Side-chain changes in an antibody Fv against a bacterial core-binding domain

The binder covered a largely hydrophobic surface on the core-binding (CB) domain of a bacterial protein, made of two helical stretches and the loops after them. Every structure and binding effect described here was inferred by computation, and none was observed.

Target: MNERTLKEYHLEWEDFNIYAKHILNKNIKEIEEEDIILYSEVLELMGFSKRSIRTKLTRIRNIMKEQRS

Starting Fv: VH: EVQLLESGPGLVKPSQTLSLTCTVSGGSITGRREAWSWIRQHPGKGLEWIGYITYSRSTKYNPSLKSRVAMSVDTSKNQFSLTLSSVTAADTAVYYCARNELLLLRIDIWGQGTLVTVSS VL: DIQMTQSPSSLSASVGDRVTIACRASQSVFSVLNWYQQKPGKAPKLLIYAASNLQSGVPSRFSGSGSGTDFTLTISSVRPEDFATYFCQQANFSPPTFGQGTKVDIK

The predicted pose of the binder on its target:
Amino acid sequence: MNERTLKEYHLEWEDFNIYAKHILNKNIKEIEEEDIILYSEVLELMGFSKRSIRTKLTRIRNIMKEQRS
Amino acid sequence: EVQLLESGPGLVKPSQTLSLTCTVSGGSITGRREAWSWIRQHPGKGLEWIGYITYSRSTKYNPSLKSRVAMSVDTSKNQFSLTLSSVTAADTAVYYCARNELLLLRIDIWGQGTLVTVSS
Amino acid sequence: DIQMTQSPSSLSASVGDRVTIACRASQSVFSVLNWYQQKPGKAPKLLIYAASNLQSGVPSRFSGSGSGTDFTLTISSVRPEDFATYFCQQANFSPPTFGQGTKVDIK
């Protein structure tokens, strides 16, 4: 994984954590699929393509899976 | 520091179209994390959200105004604009342009406002 | 549309007083409630976002609380520069809507 991709993952994860904390008022362990769908609507407003959104959500899900194991 | 400044005519005749432009300085209008909003304040009254436009030109308008409102973005001038058609005296207000930060759903930067009076 | 009702519509306070302002939504807006300060002839300024989070650069004497339908802005010890009108705003539902405002005057 190259340096640019690692920076993108970090920034994407940071944004999701900010959203979860302030908007959802949930710890990462409390996040449900409905919450991820709500976050995807924010990404749509930001103008990301459906493909890009799918990639970003997959990265978020992978990080959550790693932290729960 | 990002700043927003409204410009346009201060006086508009009834039935005409009100046109306003917001110039953004100290930052780029092309960011994905922001939407660019118009809010108005009637004399002695509260605030009314008119709508916003994103860099990708996705729009959302207050249903009460939707039939008369249009918004646009000019990225080369770092500006966004509002038109409100068929104005009446009820459209007299101070008009603010503003930045809507999309991650946290907050209006974090406001222009100084410009008074638009609708009068014969 | 979500109606936002503030109380009181106005109040008088002396410097050093604790001031509280209530905001009620016509249905739950969860925690997506912002507070703004507006001085005469000036644009509103964001104070609190997401019910309880202090915007950068805002003095710590301002605080927000609540969730669902009932929210409160508190100024723990009011200062001369705090005499202004305060607005709540829900941002959970479109259109985002504002309360009618609460004017805080010097006693």

Numbering is sequential along each chain. Binder residues are marked VH or VL, and all others belong to the target.

At the start, the CDR-H3 leucines VH L102, L103 and L104 spanned both stretches, meeting D15, I18, Y19, H22 and I23 on one and L45 and M46 on the other. VH R33 formed a salt bridge with D15, VH R32 reached the loop at G47 and F48, and VL A50 and N53 lay against H22. Each round modified the best design so far, the incumbent, and was compared with it.

1. With VH R32H and VL Y49F, predicted affinity rose. In CDR-H1, the arginine had hydrogen bonded to the backbone of M46 and G47 and leaned on M46 and F48; histidine kept only the F48 contact. The framework tyrosine had just grazed H22, whereas phenylalanine settled against it. Better ring contact may have outweighed the lost hydrogen bonds, but the changes were not separated. Both were carried forward.

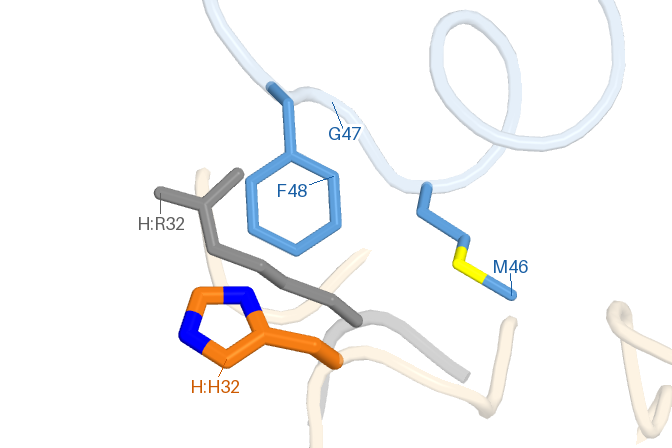
VH R32H beside M46, G47 and F48, with the old side chain gray, the new one orange and target residues blue. Dashes in these pictures mark polar contacts in a single prediction; some don't hold up in repeat predictions, and the text doesn't count them.

2. VH L102I left the modelled interaction about as strong as before. Leucine had been resting on M46, isoleucine touched both L45 and M46, and VH L103 picked up Y19. This greasy patch apparently accepted either isomer, and the extra contacts brought no clear benefit. The incumbent stayed.

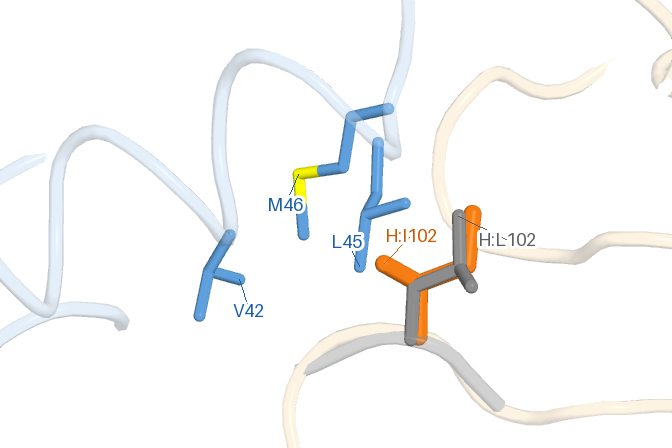
VH L102I with V42, L45 and M46.

3. After VH L104F, predicted affinity fell sharply. Leucine had nestled among I18, H22 and I23, but the variant could not be placed reliably on the target. Since phenylalanine is also hydrophobic, the likely problem was the size and flat shape of its ring. Leucine was kept.

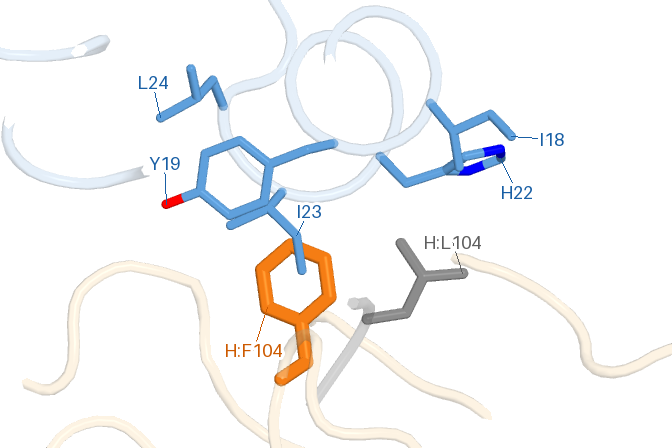
VH L104F, laid onto the earlier design's pose, with I18, Y19, H22, I23 and L24.

4. Combining VH H32F with VH Y52A made little difference to predicted affinity. Phenylalanine added M46 to the F48 contact that histidine had made. In CDR-H2, tyrosine had only brushed L45, and alanine made no lasting contact. Either both changes mattered little or they offset each other, and neither was adopted.

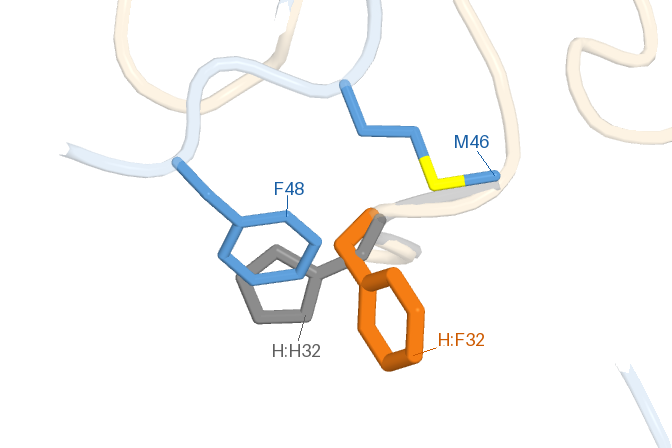
VH H32F next to M46 and F48.

5. VL F49L weakened the modelled interaction. Leucine still met H22, and VH H32 even gained a hydrogen bond to the M46 backbone, so the contacts alone did not explain the loss. A flat aromatic face may suit the imidazole of H22 better than a branched aliphatic group does. Phenylalanine stayed.

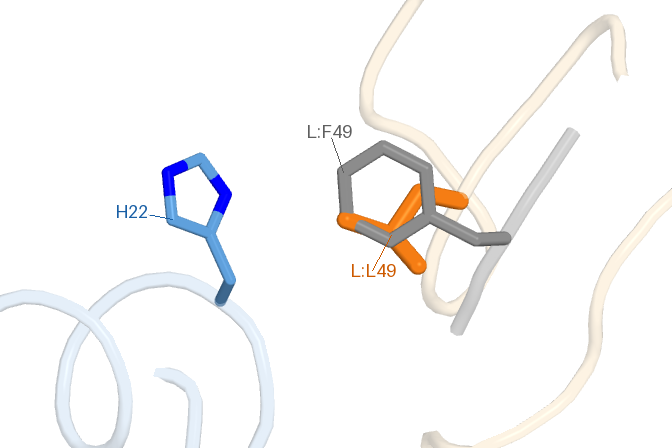
VL F49L alongside H22.

6. With VH R33K and VH L104Y, the modelled interaction got much weaker. These positions had supplied the D15 salt bridge and the contacts with I18, H22 and I23, and no dependable binding mode emerged for the variant. Round 3 made the tyrosine the likelier cause, as it again put a ring where leucine had fitted. The pair was dropped.

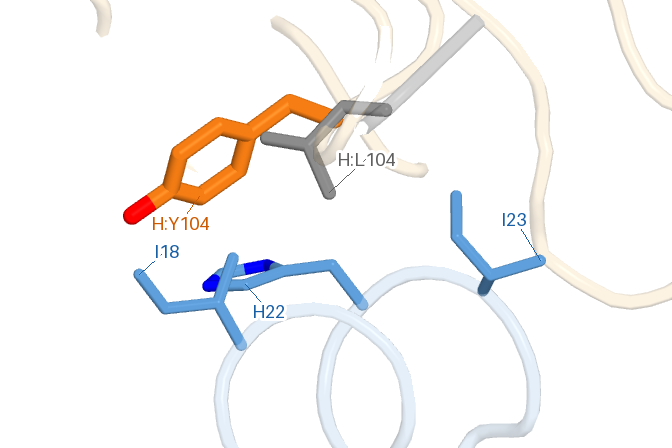
VH L104Y with I18, H22 and I23.

7. VH R33K on its own raised predicted affinity. Lysine preserved arginine's salt bridge with D15 and added close contact with D15 and M46. Its slimmer, flexible chain plausibly lay along the methionine while still delivering a positive charge to the aspartate. This also pointed to VH L104Y as the trouble in round 6. The lysine variant became the incumbent.

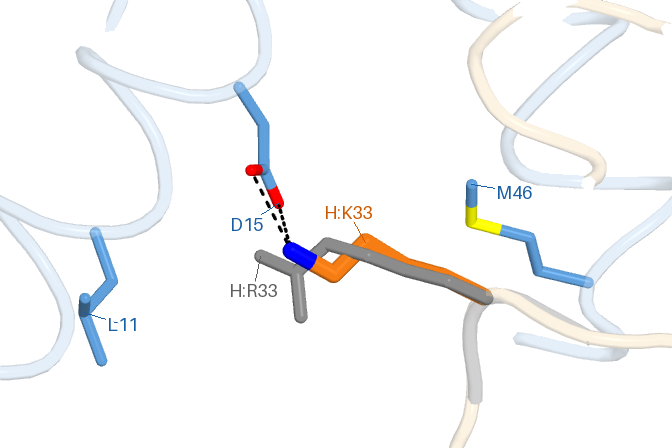
VH R33K among L11, D15 and M46.

8. For VH L103Q with VL F49S, predicted affinity dropped steeply. The leucine had bridged D15, I18 and M46, and the phenylalanine had covered H22; with both replaced, the complex had no trustworthy arrangement. Each change put a polar group in place of a nonpolar contact, so either could have been responsible. Neither was retained.

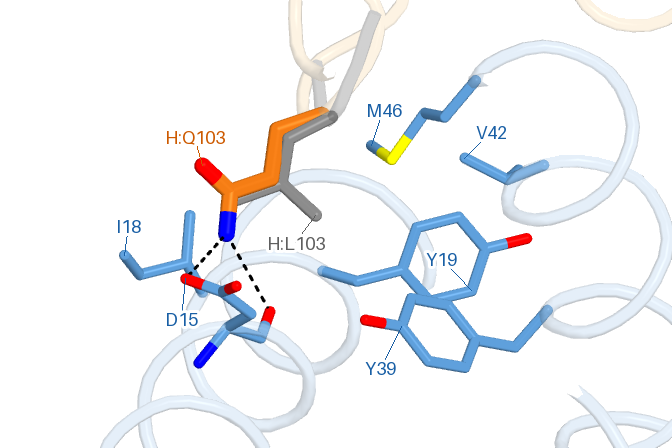
VH L103Q with D15, I18, Y19, Y39, V42 and M46.

9. VH Y52F kept predicted affinity roughly level. Without the hydroxyl, the ring went from skimming L45 to resting against it. Taken with round 4, this suggested a peripheral position where a little more or less contact counted for little. The incumbent kept its tyrosine.

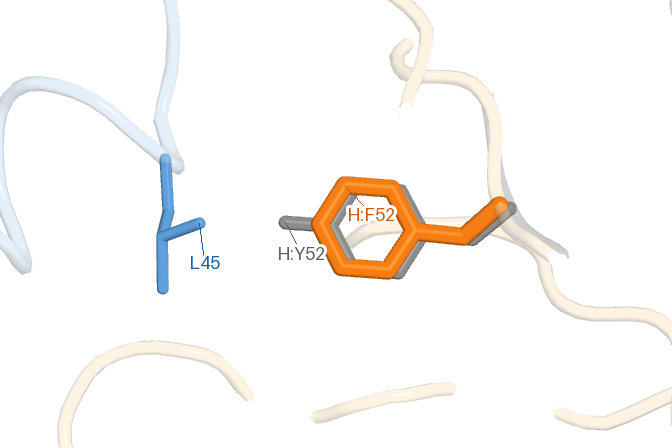
VH Y52F beside L45.

10. When VH T54N and VL S31T went in together, the modelled interaction got stronger. VH T54 had been at the fringe of L45 and M46, and asparagine hydrogen bonded to the L45 backbone. In CDR-L1, serine had scarcely reached I23, and threonine bonded to that residue's backbone. VH H32 also gained a bond to the M46 backbone, while VH K33 lost its close fit against D15, though not the salt bridge, and VH K60 drew away from L45. Helix ends often expose backbone groups, so polar partners there may explain the gain. Both changes were kept, their separate shares unknown.

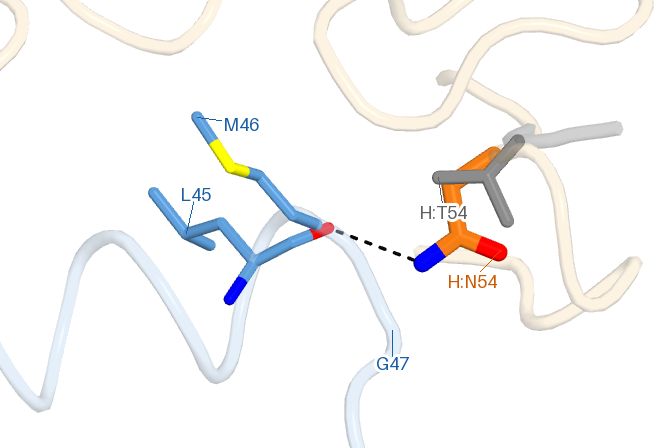
VH T54N near L45, M46 and G47.

11. VH L102D plus VH L103R lowered predicted affinity drastically. In the incumbent, VH L102 covered L45 and M46, and VH L103 touched D15, I18, Y39 and M46. No convincing complex was obtained with the charged pair. Burying charges on this mostly nonpolar surface probably cost too much lost hydration, even with D15 nearby. Both leucines remained.

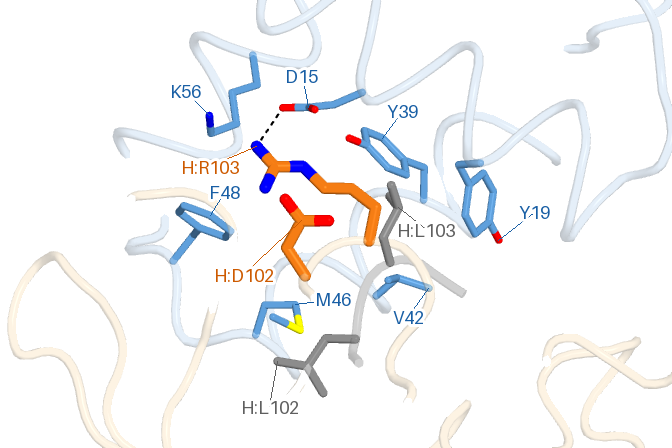
VH L103R and VH L102D with D15, Y19, Y39, V42, M46, F48 and K56.

12. Tried alone, VH H32F produced no real shift in predicted affinity. Both rings lay against F48, and phenylalanine exchanged histidine's hydrogen bond to the M46 backbone for nonpolar contact with that residue. The trade seemed about even, consistent with round 4, and histidine stayed.

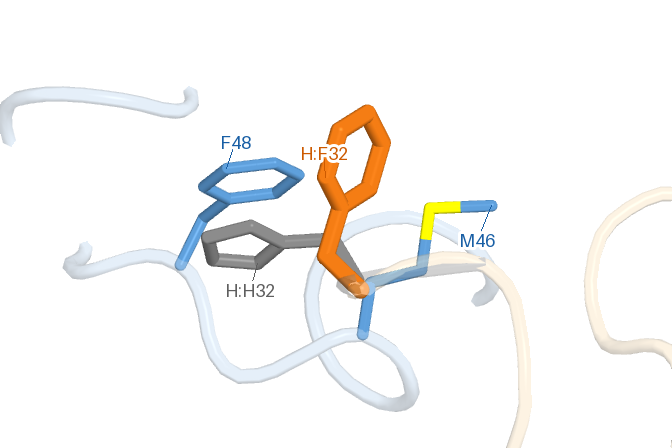
VH H32F against M46 and F48.

13. Under VH K33R and VL T31Q, the modelled interaction became weaker. Arginine held the D15 salt bridge but gave up M46. The longer glutamine lost threonine's bond to the I23 backbone and touched N25 instead, and VH L103 lost Y39. Undoing round 7 probably contributed, so the glutamine's own effect was uncertain. The incumbent stood.

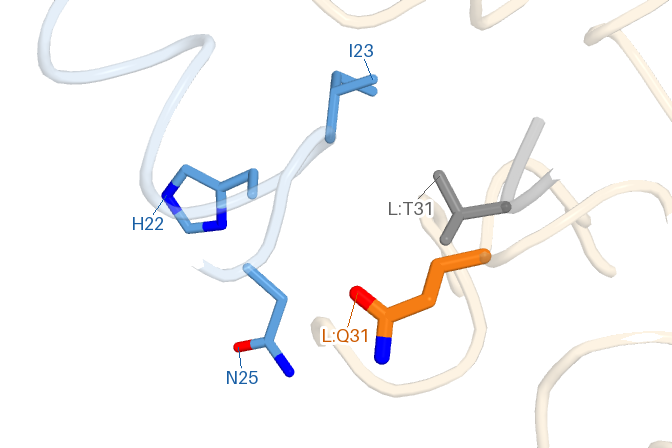
VL T31Q with H22, I23 and N25.

14. VH K60H together with VH L102R sent predicted affinity far down. The CDR-H2 lysine had made only glancing contact with L45, while the leucine had sat squarely on L45 and M46. The variant's position on the target was left unresolved. A large charged group over that hydrophobic patch was the more plausible cause, although it was not isolated. Both changes were discarded.

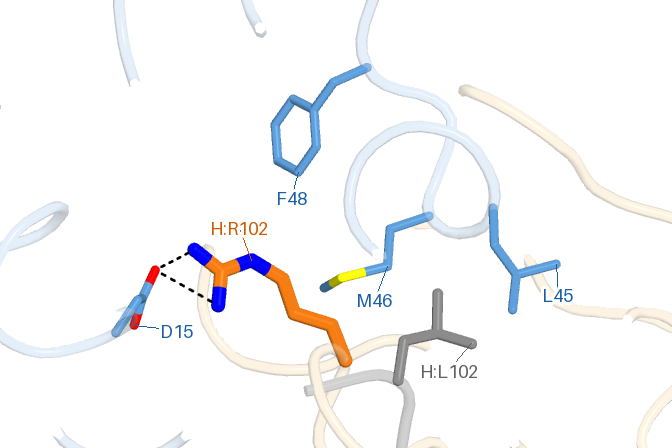
VH L102R with D15, L45, M46 and F48.

15. With VH N54L and VH L102R, the modelled interaction weakened greatly. Arginine hydrogen bonded to the backbone of L45 and M46 and still lay on M46, but lost leucine's nonpolar contact with L45. VH L54 could not make asparagine's backbone bond and only grazed M46. VH H32 lost its hydrogen bond too, and VH K33 lost M46. The new bonds apparently could not repay this wider disruption, and the pair was rejected.

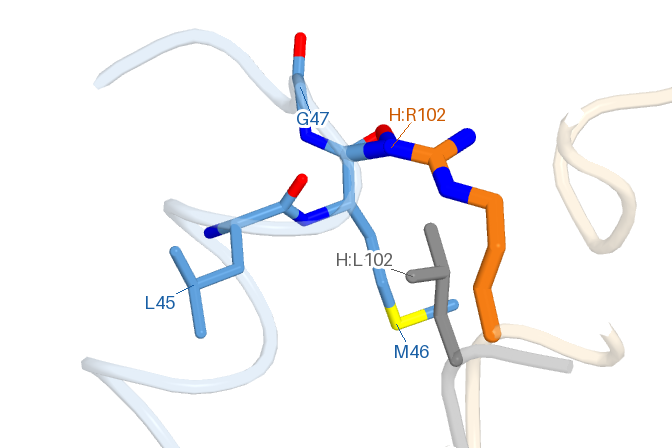
VH L102R beside L45, M46 and G47.

16. Following VH L103K, predicted affinity fell a long way. Leucine had linked D15, I18, Y39 and M46, and the lysine variant yielded no reliable placement. A positive charge near D15 might look attractive, but VH K33 already paired with it, and this lysine would probably have been buried among hydrophobic groups. As a single change, it supported the reading of rounds 8 and 11 that the position needed a nonpolar side chain. Leucine stayed.

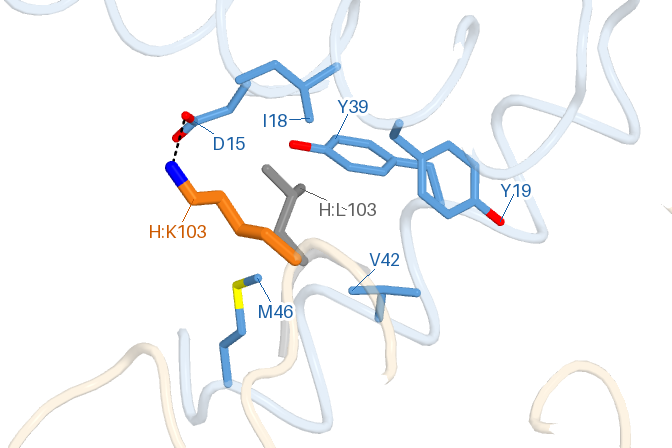
VH L103K with D15, I18, Y19, Y39, V42 and M46.

The best design overall was the incumbent from round 10, carrying VH R32H, R33K and T54N with VL S31T and Y49F. Its predicted affinity was far above that of the start, and its interface was modelled with confidence.

Final Fv: VH: EVQLLESGPGLVKPSQTLSLTCTVSGGSITGHKEAWSWIRQHPGKGLEWIGYINYSRSTKYNPSLKSRVAMSVDTSKNQFSLTLSSVTAADTAVYYCARNELLLLRIDIWGQGTLVTVSS VL: DIQMTQSPSSLSASVGDRVTIACRASQSVFTVLNWYQQKPGKAPKLLIFAASNLQSGVPSRFSGSGSGTDFTLTISSVRPEDFATYFCQQANFSPPTFGQGTKVDIK

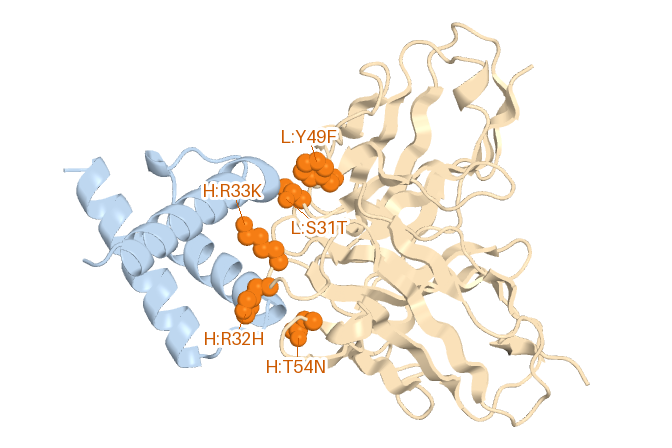
The whole final complex, with the target pale blue, the binder pale orange and side chains that differ from the start as orange spheres.

For this target, the predictions favored an aliphatic centre: leucine or isoleucine at VH 102 over L45 and M46, leucine at VH 103 between I18, Y39 and M46, and leucine at VH 104 against I18, H22 and I23. Around it, they preferred lysine to arginine at VH 33 for D15, phenylalanine to leucine at VL 49 for H22, and accepted either histidine or phenylalanine at VH 32 for F48. VL F30 against I23 and L24 and VL N53 against H22 completed the interface but were never varied. At the rim, VH N54 and VL T31 were favored as a pair, as short polar partners for the backbone of L45 and I23, while VH 52 seemed tolerant. The things to avoid, as predicted, were aromatic rings at VH 104 and charged or polar side chains at VH 102 and 103, though among the latter only lysine at VH 103 was tried alone.